The starting design is a 77-residue minibinder that lays its second and third helices against a CBS domain-containing protein from Myxococcia. Binding effects here, like the structures behind them, are computed rather than measured.

Target: MGEVKVRDIMSTTLVTLDRVESVDLAEKAMTYGRIRHLPVVEGERLVGLVTHRDILRAQVSSLVALSPEERTEIKTSVPVREIMRREVRTVTPDTPVLEAARVLKENKYGCLPVVEGDKLVGIITEADFIDLVINALEREQA

Starting binder: MSVEEMKERNRRLIEQLFEEIERRGIEKLPYRELDEFVKEIRELVENTDSMSRLINLKRLLKYLLERVERGEPGGYQ

Backbone model:
């Protein structure tokens, strides 16, 4: 009997940004795509993570004295690599789902990027665990 | 398939995504601002020769199209 692994439930349909894309692009992607966490890549390599809080923090510390137009000008000129979180907690496809769930719950992460080495291969979120529970309950009722 | 052929294929798929987004129309506030965002993405696509950027911009466009089709898709990412 095999243990359920991250690879069994992870999402491989990803929205990511290349590290050179602007903060403005990231903010709009989050707003219009309703994306909470946006992995940042260089090629296929995971190099960081951007959240809306990261963007807000950059605005408070850097942009507070500026007009809206000046803020937009700066955000279009600043690449996400300048504001992203570089130390990102990750898991691998072979990580047991129970371990991944505990990491997500106890550290209050909204998502866990899934990597093989440095290569981003998936993402696992709370929704994936909800789907796991739903599927398990439906199998019991079939 | 060569890198250049793959870039051209991605550019054609991106153009199809732009055409589909335009066909859906933008009649509500989120869609009006989305139209401007899509135009910005088009400019980024036109000004890059990076396969990595093209692939990621294509994925973003595809995700945005799916969101338009569903209204409020849950973005748990």
């Amino acid at each position: 009997m095999g243990e359920v692994k991250v690879r069994d439930i992870m999402s491989t349909t990803l929205v990511t940004l290349d590290r050179v894309e602007s903060v403005d692009l990231a903010e709009k992607a989050m707003t219009y795509g309703r994306i909470r966490h946006l992995p940042v890549v260089e090629g296929e390599r995971l190099v960081g993570l951007v959240t809306h809080r990261d963007i807000l923090r950059a605005q408070v510390s850097s942009l507070v004295a500026l007009s809206p137009e000046e803020r937009t000008e700066i955000k279009t000129s600043v690449p996400v690599r300048e504001i992203m979180r570089r130390e990102v907690r990750t898991v691998t496809p072979d990580t047991p789902v129970l371990e991944a769930a505990r990491v997500l719950k106890e550290n209050k992460y909204g998502c866990l990027p899934v990597v093989e080495g440095d290569k981003l291969v998936g993402i696992i979120t709370e929704a994936d665990f909800i789907d796991l529970v739903i599927n398990a309950l439906e199998r019991e009722q079939a | 398939m060569s890198v250049e052929e793959m870039k051209e294929r991605n550019r054609r798929l991106i153009e199809q995504l732009f055409e589909e987004i335009e066909r859906r129309g933008i009649e509500k506030l989120p869609y009006r601002e989305l139209d401007e965002f899509v135009k910005e993405i088009r400019e980024l696509v036109e000004n890059t020769d990076s396969m990595s950027r093209l692939i990621n911009l294509k994925r973003l466009l595809k995700y945005l199209l799916e969101r338009v089709e569903r209204g409020e898709p849950g973005g748990y990412q």

On helix 2, binder F37 rests against target L25, K28, A29 and Y32, while E40 forms a salt bridge with target K28. On helix 3, binder R53 pairs with target E21, N56 hydrogen bonds to target T16, and L60 and Y63 cover target V15. The binder's tail also reaches the target, through Y76 and Q77.

## Mutant 1: L44V/R53N

This pair is predicted to weaken binding greatly. Binder L44 lies against target L25, and R53 spans target D18, V20 and E21. Asparagine is too short and lacks the charge to replace the E21 salt bridge, which may matter, but the mutant has no reliable pose to inspect.

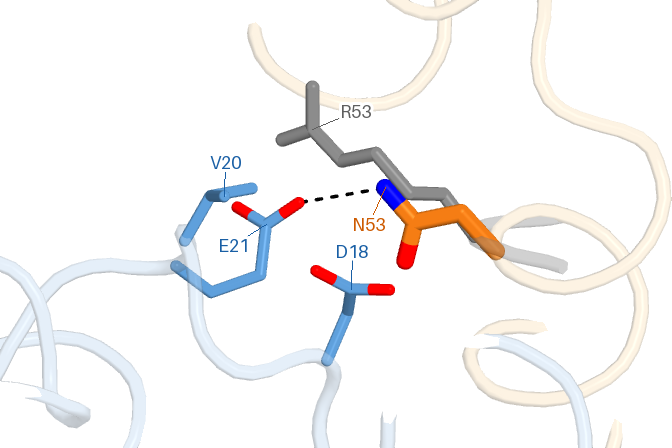
R53N near target D18, V20 and E21, with the old side chain gray, the new one orange and target residues blue. Each close-up shows one of several predicted models, with close polar atoms joined by dashes; the text follows the consensus of the predictions, so the two can differ.

## Mutant 2: S52E/Y63D

The predicted effect is neutral, so the start remains the working design. S52E trades a hydrogen bond to target D18 for a like-charge approach. Y63D keeps contact with target V15 but loses G33 and I35. The binder shifts, bringing its E40 and I41 against target L25, which may compensate.

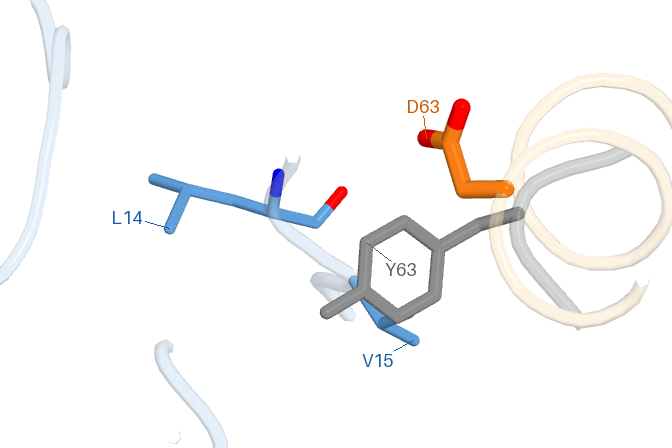
Y63D near target L14 and V15, with the old binder laid onto the new pose.

## Mutant 3: N56Q/P73Y

This mutant is expected to be a much weaker binder. Binder N56 hydrogen bonds to target T16, whereas P73 only grazes target R34. The longer glutamine might not fit beside T16, but no dependable pose emerges, and the two mutations cannot be separated.

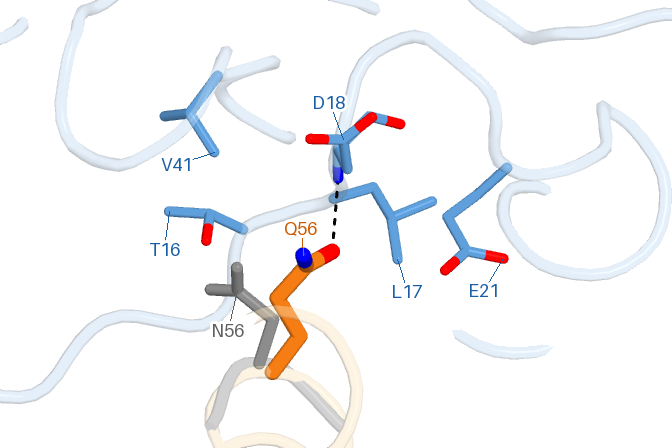
N56Q among target T16, L17, D18, E21 and V41.

## Mutant 4: F37M/L60R

Together these are predicted to be strongly deleterious. Binder F37 and L60 meet the target on either side of its A29. Methionine gives up the flat ring, and arginine brings charge to the nonpolar surface around target V15. Either could hurt, and the mutant cannot be placed with confidence.

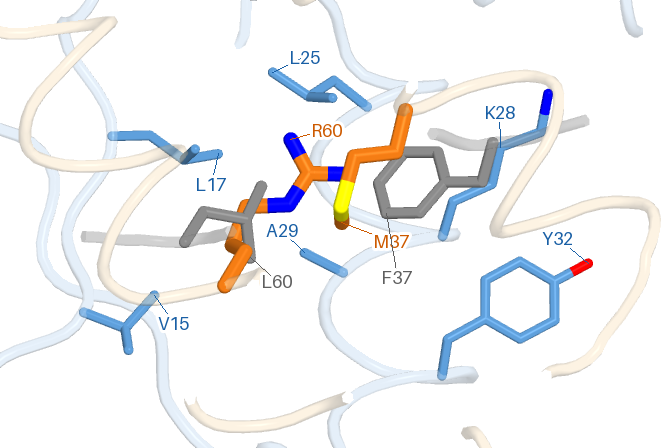
L60R and F37M, laid onto the earlier pose, near target V15, L25, K28, A29 and Y32.

## Mutant 5: L29P/N56S

This combination is predicted to strengthen binding and becomes the working design. Binder S56 keeps the hydrogen bond to target T16 and now touches L17, while binder R59 gains contacts with target L14 and T16. A smaller polar residue may let helix 3 settle closer. Binder position 29 has no lasting target contact either way, though proline could help by stiffening its loop.

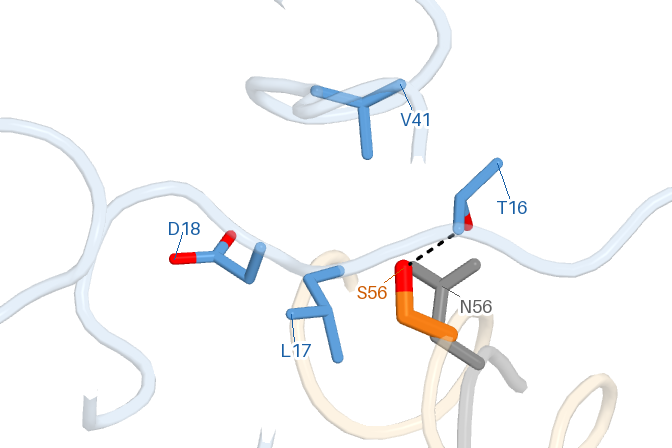
N56S beside target T16, L17, D18 and V41.

## Mutant 6: E33I/E72I

A weaker binder is expected here. Binder I33 touches target Y32 just as glutamate does, and E72I removes a faint contact with target R34. Binder Y63 even picks up a hydrogen bond to the target G33 backbone, so the contacts do not explain the decline.

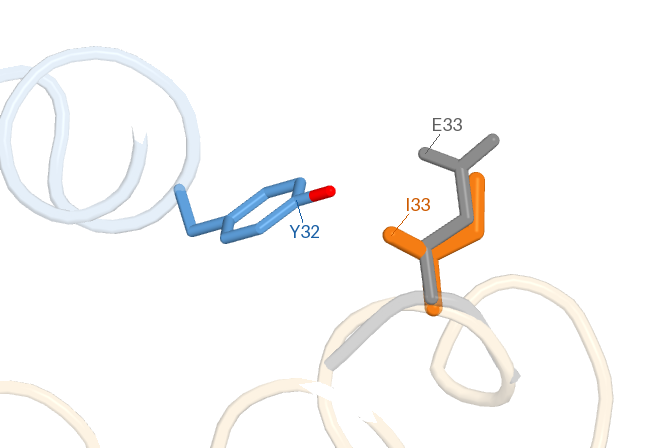
E33I next to target Y32.

## Mutant 7: F37S/E72I

Predicted binding is essentially unchanged, and the working design stays. Binder S37 retains only target Y32 from the ring's broad footprint, and I72 has no lasting contact. The binder shifts: its E40 gives up the salt bridge to target K28 and, with I41, moves against Y32. That rearrangement may offset the missing ring.

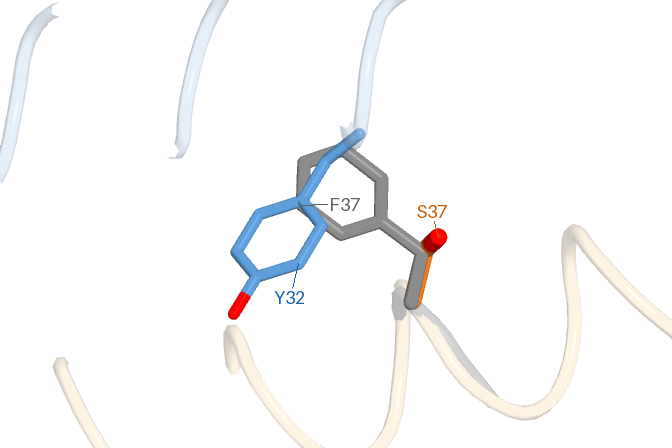
F37S by target Y32, with the old binder laid onto the new pose.

## Mutant 8: E33K/E69K

These charge reversals are predicted to be beneficial, and both are carried forward. Binder K33 still leans on target Y32, and K69 has no persistent partner. Binder Y63 gains a hydrogen bond to the target G33 backbone and Y76 meets target R34, while R67 loses its bond to the target Y32 backbone. Added positive charge may suit this acidic target, but neither lysine forms a salt bridge with it.

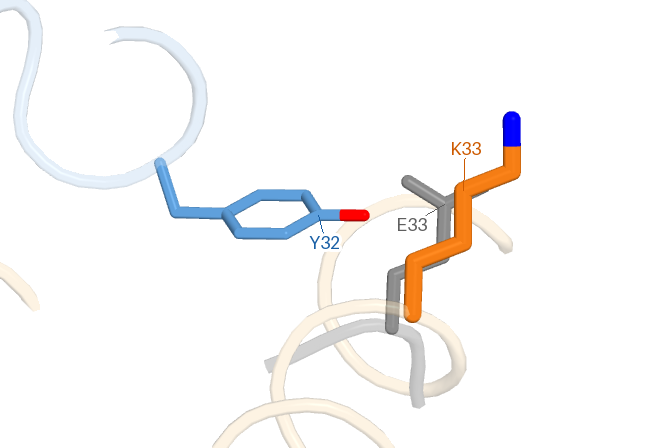
E33K next to target Y32.

## Mutant 9: R67D/Y76E

The pair is predicted to weaken binding. Binder D67 turns a like-charge approach to target R34 into a salt bridge, but gives up arginine's packing against target G33 and R34. Y76E loses the ring's contacts with target R34 and R36. The lost packing plausibly outweighs an exposed ion pair.

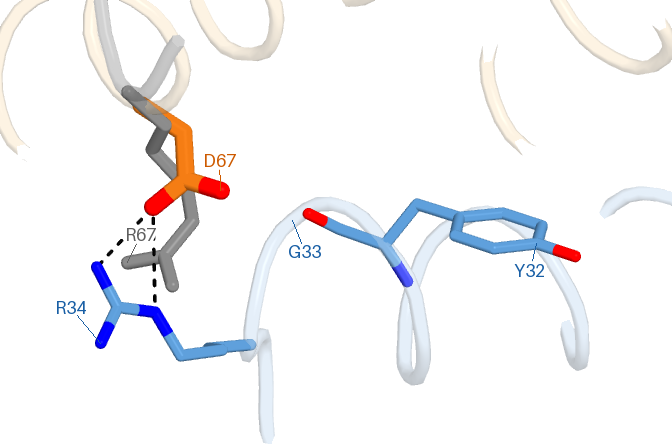
R67D near target Y32, G33 and R34.

## Mutant 10: L44V/Q77S

This mutant is expected to be a stronger binder and takes over as the working design. Binder V44 only brushes target E21 and L25, and S77 lets go of target V15, H37 and I123. Instead, binder G74 and G75 form backbone hydrogen bonds with target Y32 and T31, respectively, so the tail may have found a better seat. Since L44V is tolerated here, R53N is the likelier culprit in mutant 1.

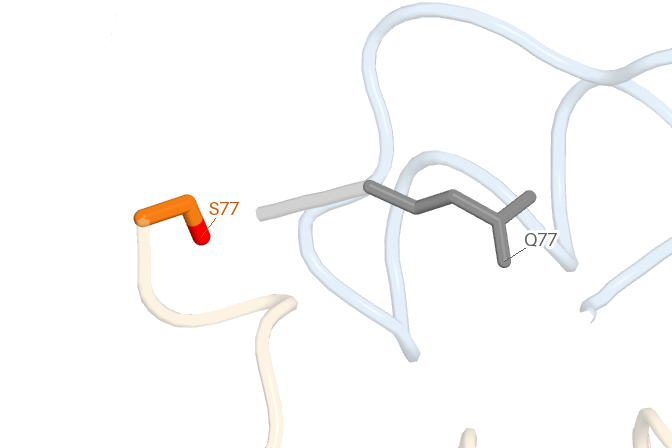
Q77S, with the old binder laid onto the new pose and no target residue close enough to draw.

## Mutant 11: P30F/K33E

The prediction is neutral, and neither mutation is kept. Binder F30 makes fuller contact with target Y32 than proline does, and E33 adds a hydrogen bond to it. However, the backbone bonds from binder G74 and G75 disappear, perhaps cancelling those gains.

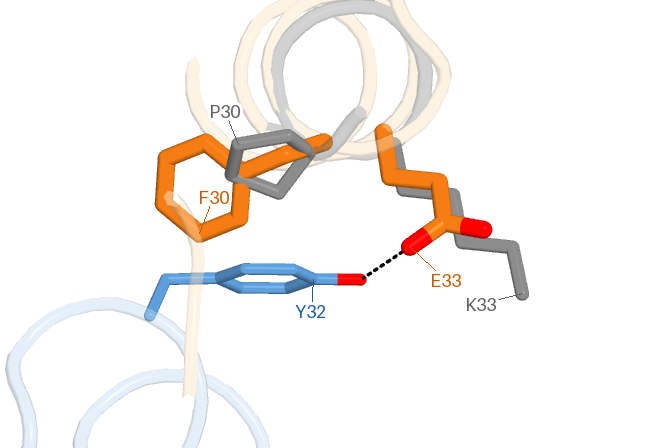
K33E and P30F around target Y32.

## Mutant 12: K33P/V44I

No real change in binding is predicted, so the working design stands. Binder P33 hardly reaches target Y32, and I44 skims target E21 and L25 much as valine does. Close contact from position 33 therefore looks dispensable.

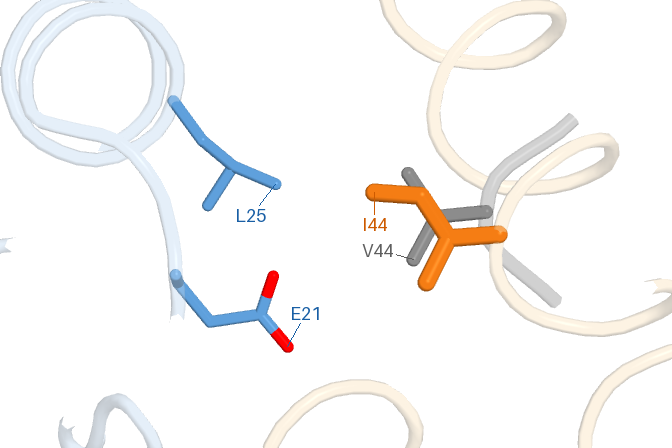
V44I near target E21 and L25.

## Mutant 13: R53A/L57G

Binding is predicted to weaken sharply. Binder A53 still touches target D18 but loses V20 and the E21 salt bridge. L57G removes light contacts with target E21 and L25, and glycine may also loosen helix 3. Farther along, binder L64 and G74 both lose hold of target Y32.

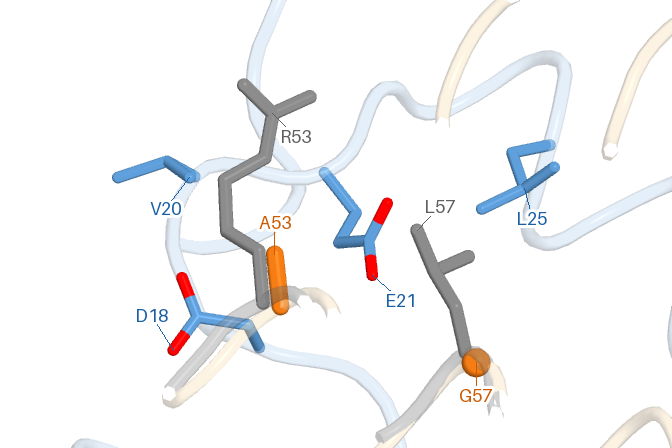
R53A and L57G near target D18, V20, E21 and L25.

## Mutant 14: K33L/Y63Q

This pair is predicted to be highly deleterious. Binder L33 stays against target Y32, but the overall pose is different. Binder Q63 leaves target G33 and I35 for L14 and T16, hydrogen bonding to the latter. The tyrosine may help fix the binder's position, although mutant 2 loses it without a net predicted cost.

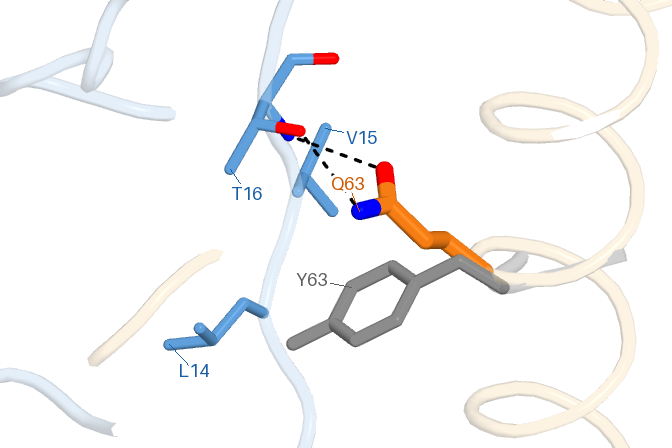
Y63Q near target L14, V15 and T16, with the old binder laid onto the new pose.

## Mutant 15: F37A/R53H

Expect a far weaker binder from this combination. Alanine cannot cover the target surface from L25 to Y32, and histidine, shorter and mostly uncharged, is a poor partner for target E21. No trustworthy pose is found. Mutant 7 tolerates a small residue at 37, which casts more suspicion on R53H.

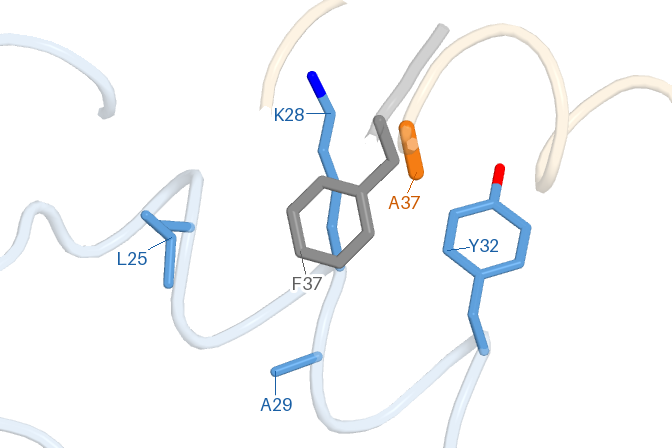
F37A, laid onto the earlier pose, near target L25, K28, A29 and Y32.

## Mutant 16: L60F/G74P

These mutations are predicted to weaken binding substantially. Binder F60 keeps target V15 and A29 and reaches I35, but binder L64 loses target Y32, suggesting that the ring crowds the interface. Binder P74 touches target Y32 without glycine's backbone hydrogen bond, and proline has no amide hydrogen to donate. Either mutation could be responsible.

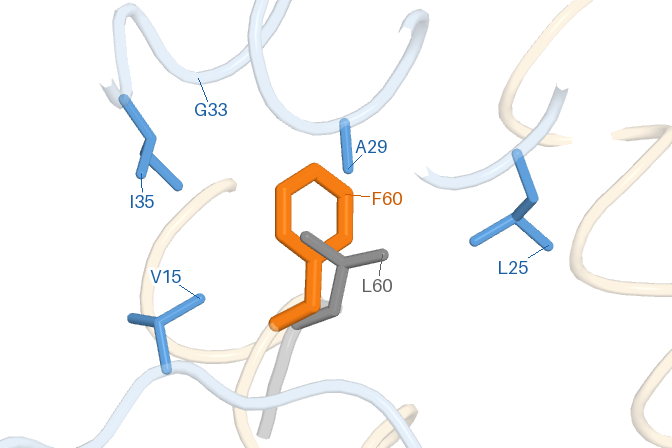
L60F among target V15, L25, A29, G33 and I35.

## Mutant 17: L57V/L64I

Though conservative, the pair is predicted to be severely deleterious. Binder V57 no longer reaches target E21 or L25, I64 loses target Y32, and binder R67 comes off target G33. Both new side chains branch close to the backbone, which may cost leucine's reach and suit the helix less well.

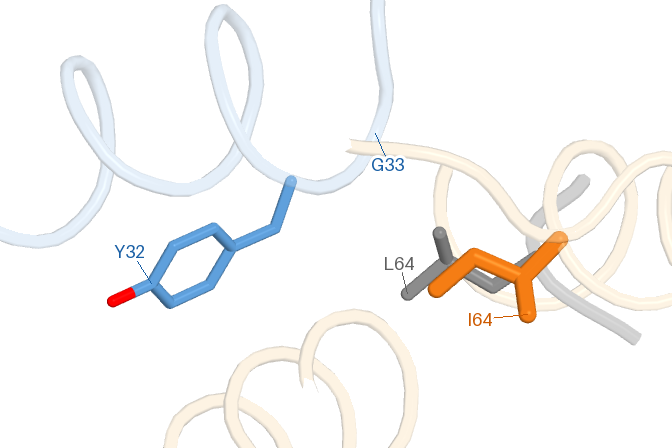
L64I near target Y32 and G33.

## Mutant 18: F37M/R53K

The mutant is expected to be a much weaker binder. Methionine remains nonpolar but lacks the ring that meets target Y32. Lysine remains positive but lacks arginine's broad, multi-donor tip for target E21. With no convincing pose to examine, the loss cannot be assigned to either.

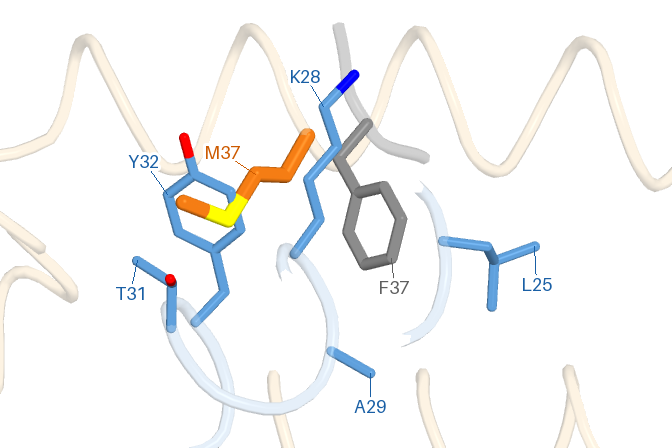
F37M, laid onto the earlier pose, near target L25, K28, A29, T31 and Y32.

## What the target wants

The best design is mutant 10, carrying L29P/E33K/L44V/N56S/E69K/Q77S. It has a confidently modelled interface and is expected to be a much stronger binder than the start.

Final binder: MSVEEMKERNRRLIEQLFEEIERRGIEKPPYRKLDEFVKEIREVVENTDSMSRLISLKRLLKYLLERVKRGEPGGYS

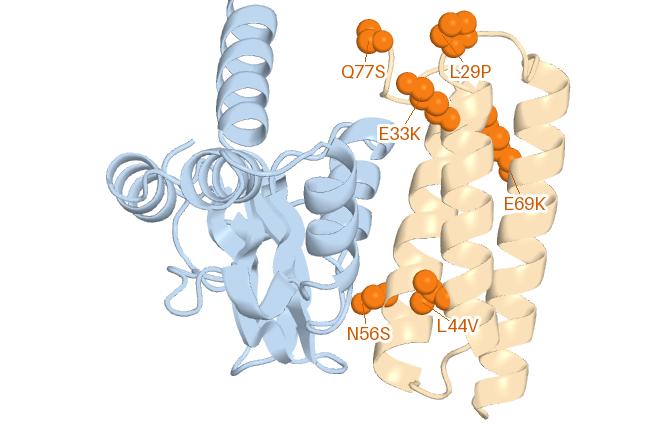
The final complex, with the target pale blue, the binder pale orange and side chains that differ from the start as orange spheres.

Mutations come in pairs throughout, so preferences at single positions are inferences. The predictions favor arginine at binder position 53, facing target D18, V20 and E21. Every mutant that replaces it, even with lysine, fares far worse. They also favor a small polar residue at 56, where serine bonds to target T16 alongside binder R59.

For the surface formed by target V15, L25, A29 and Y32, the predictions favor leucines at binder positions 57, 60 and 64, flanked by F37 and Y63. Each of those rings can be lost without a net predicted cost in one shifted pose, but no mutant replacing either improves. In the tail, the favored arrangement has glycines at 74 and 75 bonding to the target backbone, with a small residue at 77. Binder positions 33 and 44 are more forgiving.

The predictions argue against charge or extra bulk at binder position 60, glycine or beta-branched residues in place of the helix 3 leucines, and trading the packing around target R34 for a salt bridge.